A helical phenylalanine, large and aromatic beside its alanine and proline neighbours, marks this site on the long form of TssL, a type VI secretion system protein from Rhizobium ruizarguesonis.

Target sequence: PPPPQQVKTPSRPDNLLAFLQPEVEKKLVTLSDSNGRLLVRISNSGLFATGSAEVSQKFHDLLQRIGGALAAENFRAVVVGYTDNVPIRTVQFPSNWHLSEARAKAVGEILSSFTGPGAILTEGRADTDPITANDTPEGREMNRRTEILVLTDPSERLNDAGLTTPRQAEMPDEPTVPAAGGGSR

Starting minibinder, 63 residues: MPDLDEATDLELFLMVAKLIKRLPEEVRSARRSILFREAGDNRELLKLMVEGYRVEVEQARRQ

Nothing here has been measured, and all structures and effects on binding are computed. Every substitution is in the binder. Each mutant is made from and compared with the reference, the best design so far.

## Mutant 1: R32G

R32G strips an arginine side chain from helix 3. The starting design has no reliable placement on the target, so the arginine's partners are unknown. The mutant is predicted to bind more weakly and is dropped. It cannot be placed either, leaving no contacts to explain the result, though glycine may loosen the helix.

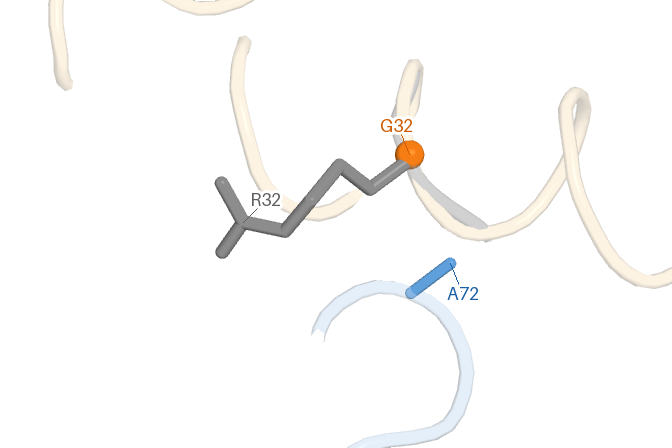
R32G near target A72, with the old binder laid onto the new pose; the old side chain is gray, the new one orange and target residues blue. The close-ups each come from a single predicted structure, whose polar contacts are dashed; a bond that most other predictions lack is treated as absent in the text.

## Mutant 2: L14M and R32M

Methionine replaces both L14 in helix 2 and R32 in helix 3, neither of which has known contacts. Predicted affinity is higher, and this becomes the reference. The binder now takes a defined position, with M14 against target G68 and M32 grazing target N15, A72 and E73. Flexible methionine may suit the shallow surface over a glycine, but either substitution could be responsible.

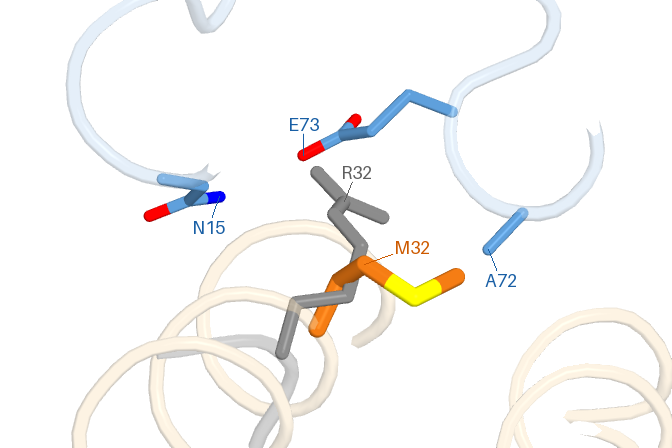
R32M with target N15, A72 and E73.

## Mutant 3: M32E and R37Q

In helix 3, M32E changes the methionine that brushes target N15, A72 and E73, and R37Q changes an arginine resting on target A18. The pair is predicted to be severely damaging and is discarded. The binding position becomes uncertain. Repulsion between the new glutamate and target E73 is plausible, although this mutant does not separate the two substitutions.

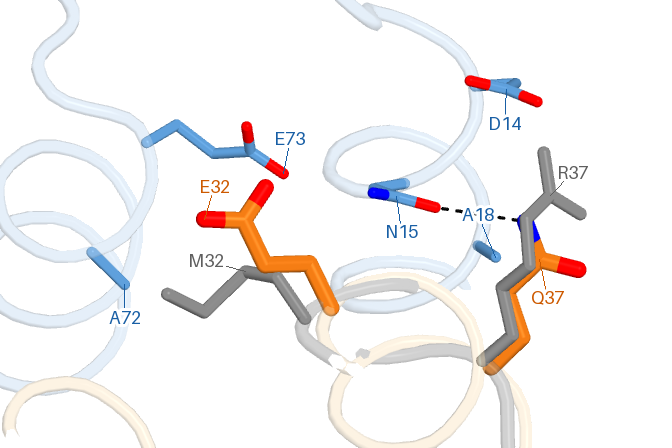
M32E and R37Q with target D14, N15, A18, A72 and E73.

## Mutant 4: L10M and R37F

L10M replaces a helix 2 leucine lying against target Q64 and F114, while R37F replaces the arginine on target A18. This mutant is expected to be a weaker binder, so the reference stands. No dependable complex emerges. Leucine's branched shape may fit better, or a phenyl ring may be a poor match for the polar residues around target A18.

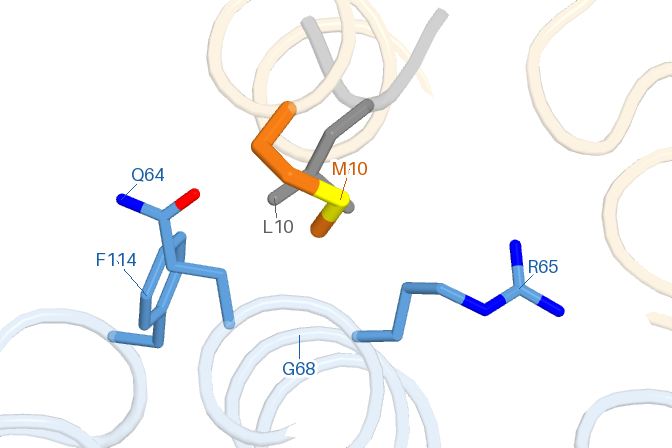
L10M with target Q64, R65, G68 and F114.

## Mutant 5: S33A

S33A removes the hydroxyl from a helix 3 serine that just reaches target N15. It is predicted to be tolerated, with affinity about unchanged, and is not carried forward. The alanine sits against target P10. Either small side chain appears to serve here.

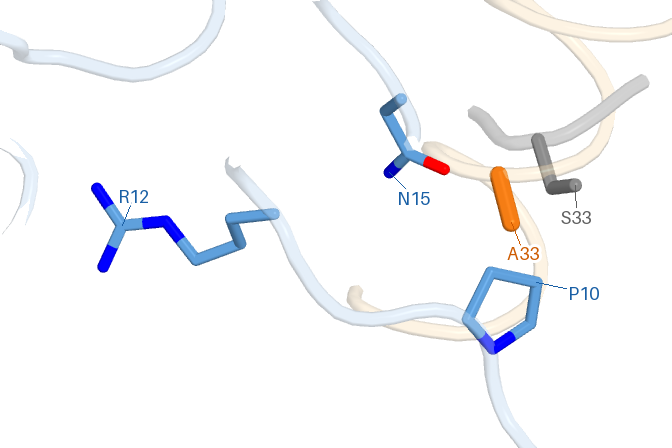
S33A with target P10, R12 and N15.

## Mutant 6: F13A and A17Y

In helix 2, F13A removes a ring that contacts target F19 and A72, and A17Y enlarges an alanine that also meets target A72. Predicted affinity is far lower, and neither substitution is kept. The binder loses its defined position. A cavity beside target F19, crowding at target A72, or both could account for this.

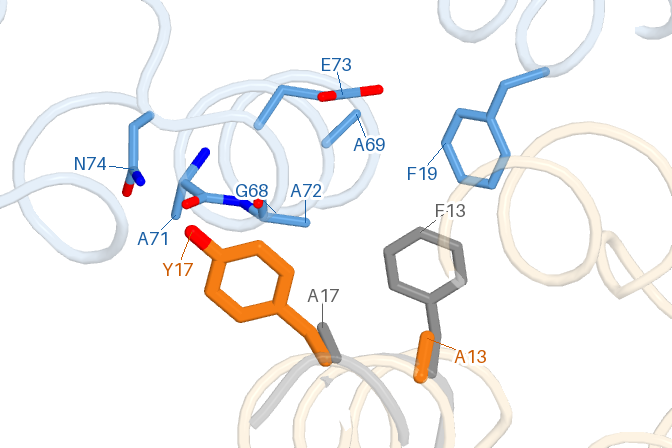
F13A and A17Y laid onto the earlier pose, with target residues including F19 and A72.

## Mutant 7: A30P

A30P puts proline into helix 3, replacing an alanine with no lasting target contact. The mutant is predicted to bind about as tightly as the reference, which stays in place. The proline also makes no consistent contact. Proline often disrupts helices, but this position seems to accommodate it.

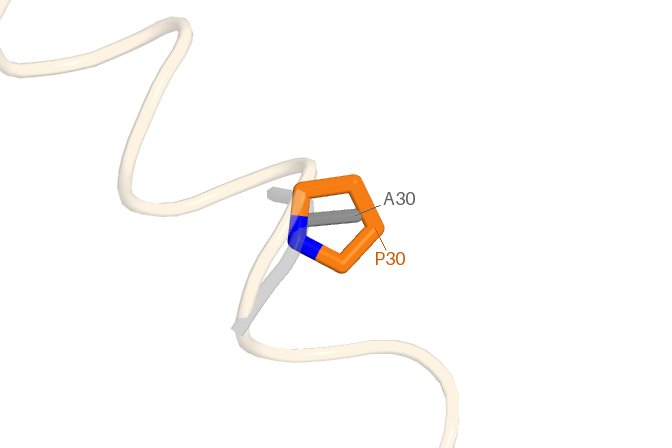
A30P, with no target residue near enough to draw.

## Mutant 8: M14Y

M14Y puts tyrosine in place of the methionine lying over target G68. A much weaker binder is expected, and methionine stays. The mutant has no credible docked position. Glycine lets a partner helix approach closely, and the gap is probably too narrow for a rigid ring.

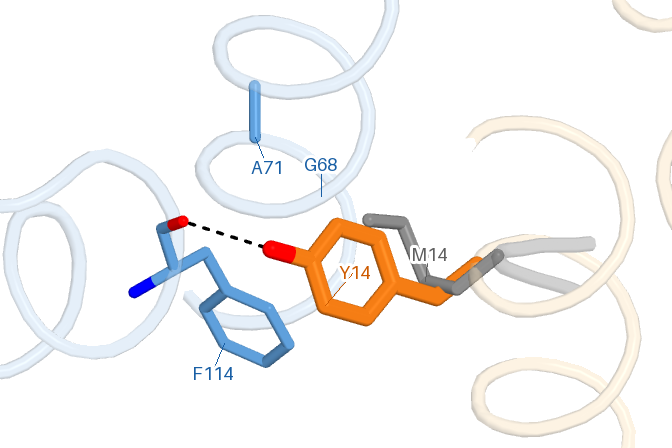
M14Y with target G68, A71 and F114.

## Mutant 9: R31Y and R37Q

Two helix 3 arginines change: R31, which has no regular target partner, and R37, which leans on target A18. Together the substitutions are predicted to be advantageous, giving a new reference. Y31 stays off the target, while Q37 keeps the A18 contact and hydrogen bonds to target N15. That bond is a plausible cause, but the tyrosine or the reduced positive charge may contribute. The result also makes M32E the likelier problem in mutant 3.

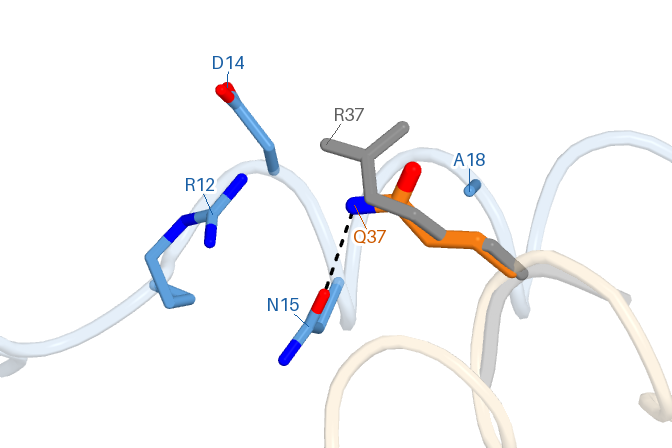
R37Q with target R12, D14, N15 and A18.

## Mutant 10: F13D

F13D swaps the ring that rests on target F19 for a short, acidic side chain. The mutant is predicted to bind far more weakly and is set aside. Its interface cannot be modelled with confidence. Aspartate probably gives up aromatic packing while bringing a charge to a nonpolar surface.

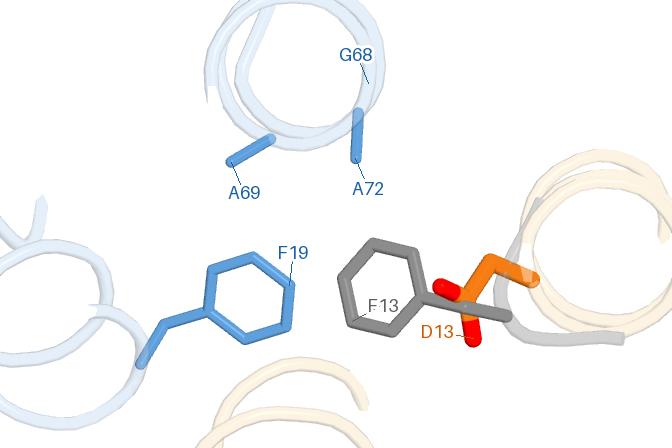
F13D laid onto the earlier pose, with target F19, G68, A69 and A72.

## Mutant 11: L10Y

L10Y replaces the leucine that now nestles among target Q64, R65 and F114. The substitution is predicted to be highly damaging, and leucine is retained. No clear binding mode remains. Tyrosine may be too long and rigid for the space that leucine fills.

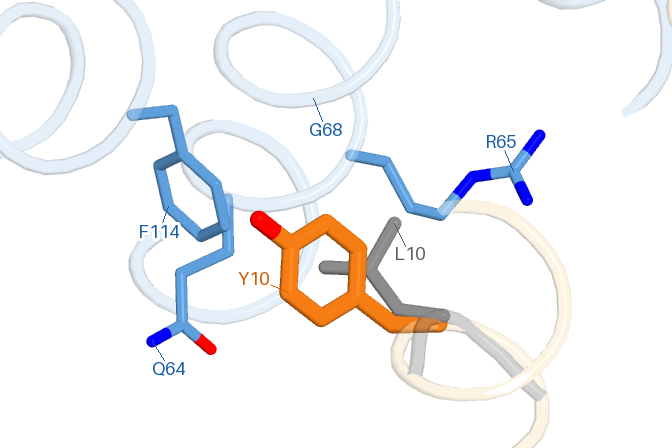
L10Y laid onto the earlier pose, with target Q64, R65, G68 and F114.

## Mutant 12: K21E

K21E reverses a charge in helix 2. The lysine lies against target A72 and hydrogen bonds to target N74 and to the backbone of target A71 and A72. Predicted affinity is much lower, so the lysine stays. The mutant finds no settled position. An ammonium group suits the exposed carbonyls at the end of a helix, whereas glutamate cannot donate to them and is probably repelled.

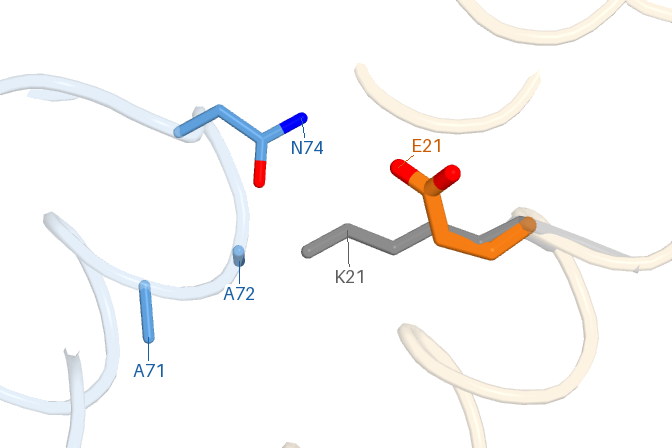
K21E laid onto the earlier pose, with target A71, A72 and N74.

## Mutant 13: F13L and A17N

F13L puts a smaller hydrophobic residue opposite target F19, and A17N puts an amide where alanine meets target A72. This is expected to be a far weaker binder and is not kept. Its placement is unreliable. Leucine may cover target F19 poorly, or asparagine may be too large and polar for its spot; their shares of the loss are unknown.

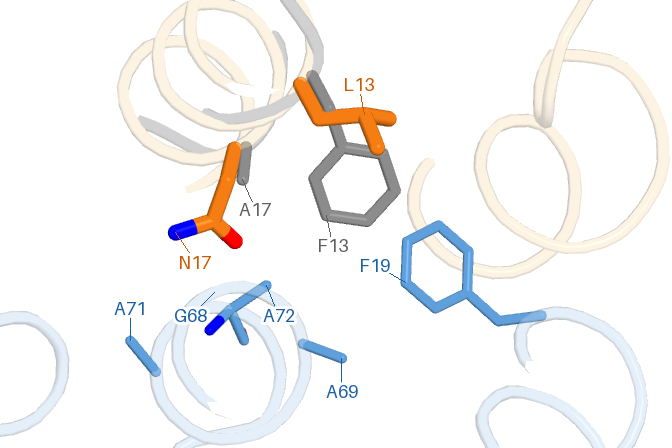
F13L and A17N laid onto the earlier pose, with target F19, G68, A69, A71 and A72.

## Mutant 14: M14I and Q37Y

M14I changes the methionine on target G68, and Q37Y changes the glutamine that bonds to target N15 and touches target A18. The combination is predicted to be very damaging, leaving the reference as it is. New contacts cannot be assigned. Isoleucine branches near the backbone and may fit badly over the glycine, while tyrosine may fail to reproduce the amide's hydrogen bond.

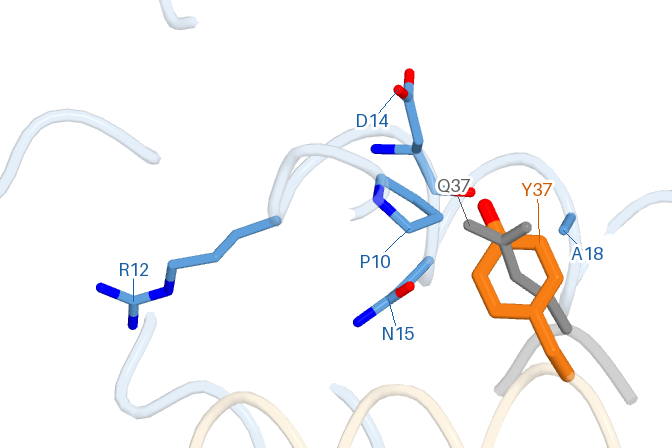
Q37Y with target P10, R12, D14, N15 and A18.

## Mutant 15: G40A

G40A adds a methyl group in the loop after helix 3, at a glycine with no persistent target contact. The mutant is predicted to bind much more weakly, and glycine remains. The complex becomes ill defined, which lost contacts do not explain. The loop may need a backbone conformation that favors glycine, or may lack room for the methyl.

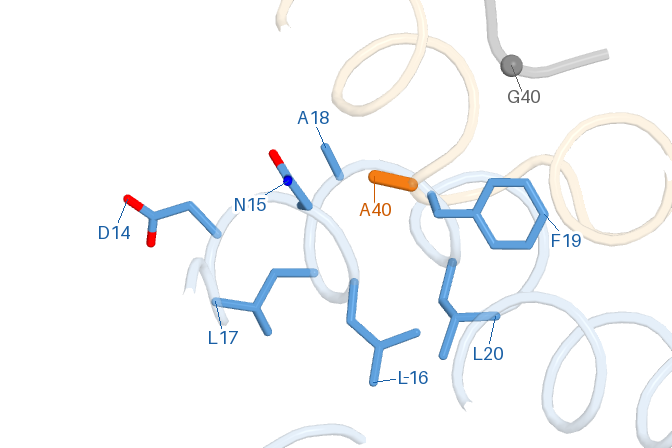
G40A laid onto the earlier pose, with target D14 through L20.

## Mutant 16: F13H

F13H exchanges the phenyl ring against target F19 for a smaller, polar ring. Predicted affinity is far lower, so phenylalanine is kept. There is no trustworthy binding geometry. Aromatic character alone seems insufficient, and together with F13D this suggests a need for a large nonpolar surface.

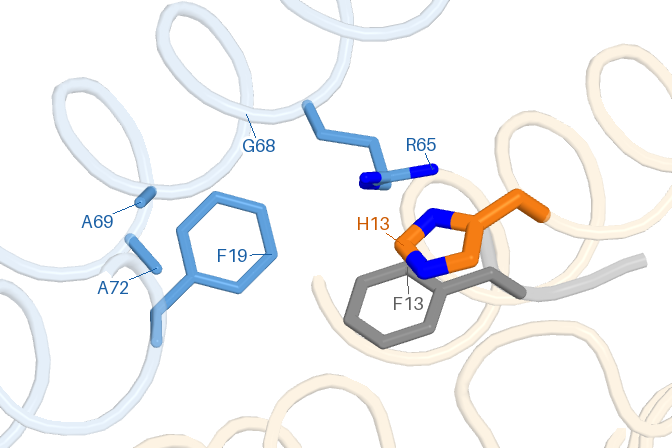
F13H with target F19, R65, G68, A69 and A72.

## Mutant 17: I34Y

I34Y replaces a helix 3 isoleucine that has no sustained contact with the target. The mutant is predicted to bind more tightly and becomes the reference. The tyrosine has no stable partner in this complex either, so the contacts leave the gain unexplained.

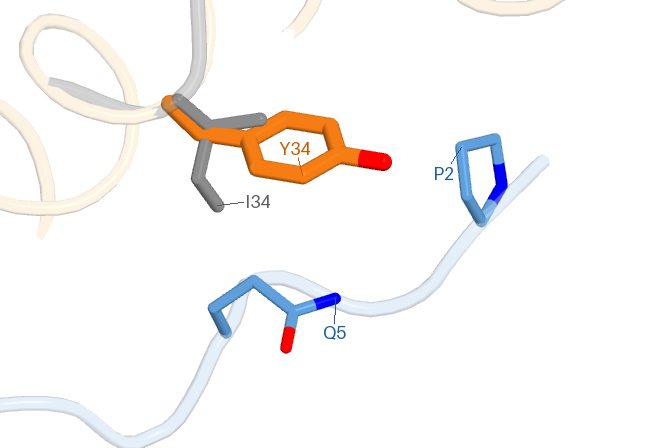
I34Y near target P2 and Q5, with the old binder laid onto the new pose.

## Mutant 18: D41N

D41N turns a loop aspartate, which has no consistent target contact, into its neutral amide. A stronger binder is expected, and the substitution is adopted. N41 hydrogen bonds to target R65 and the backbone of target F19, and rests against target P22. Elsewhere, binder F13 regains target A72, binder F36 picks up target L16, and binder M32 leaves target A72. Unlike aspartate, asparagine can donate as well as accept hydrogen bonds, which probably lets it bridge the two target helices.

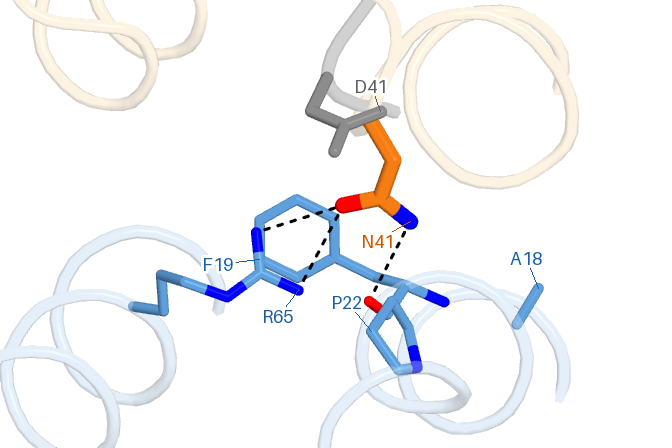
D41N with target A18, F19, P22 and R65.

## What the target wants

Mutant 18 is the best design overall, carrying L14M, R31Y, R32M, I34Y, R37Q and D41N. Its predicted affinity is far higher than that of the starting design, and its interface is modelled with confidence.

Final sequence: MPDLDEATDLELFMMVAKLIKRLPEEVRSAYMSYLFQEAGNNRELLKLMVEGYRVEVEQARRQ

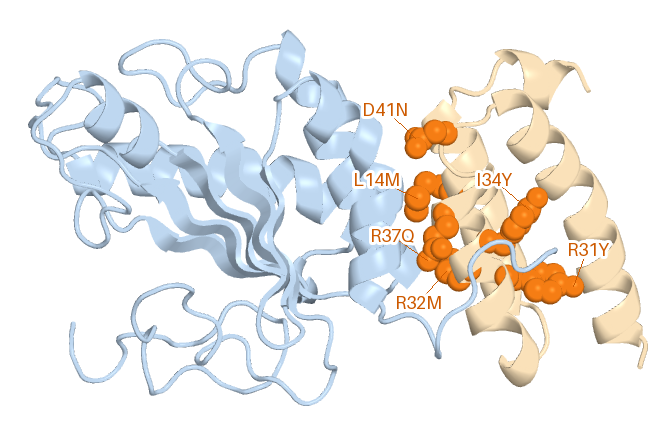
The final complex, with the target pale blue, the binder pale orange and side chains that differ from the start as orange spheres.

Along binder helix 2, the predictions favor closely fitted nonpolar side chains: leucine at 10 against target Q64, R65 and F114, phenylalanine at 13 against target F19 and A72, and methionine at 14 over target G68. Position 17 probably needs to stay small beside target A72, although it is never changed alone. At 21 they favor lysine, donating hydrogen bonds at the end of the target helix.

In helix 3, binder F36 spans target N15, L16, F19, A69, A72 and E73, but no mutant tests it. Serine or alanine at 33 meets target P10, and tyrosine at 34 reaches target P4 in the final complex. The predictions favor neutral amides for the nearby polar contacts: glutamine at 37 for target N15 and, on more direct evidence, asparagine at 41 for target F19 and R65, with glycine retained at 40.

They disfavor tyrosine at binder positions 10 and 14, polar or charged residues at 13, glutamate at 21 and probably at 32, and even a methyl group at 40.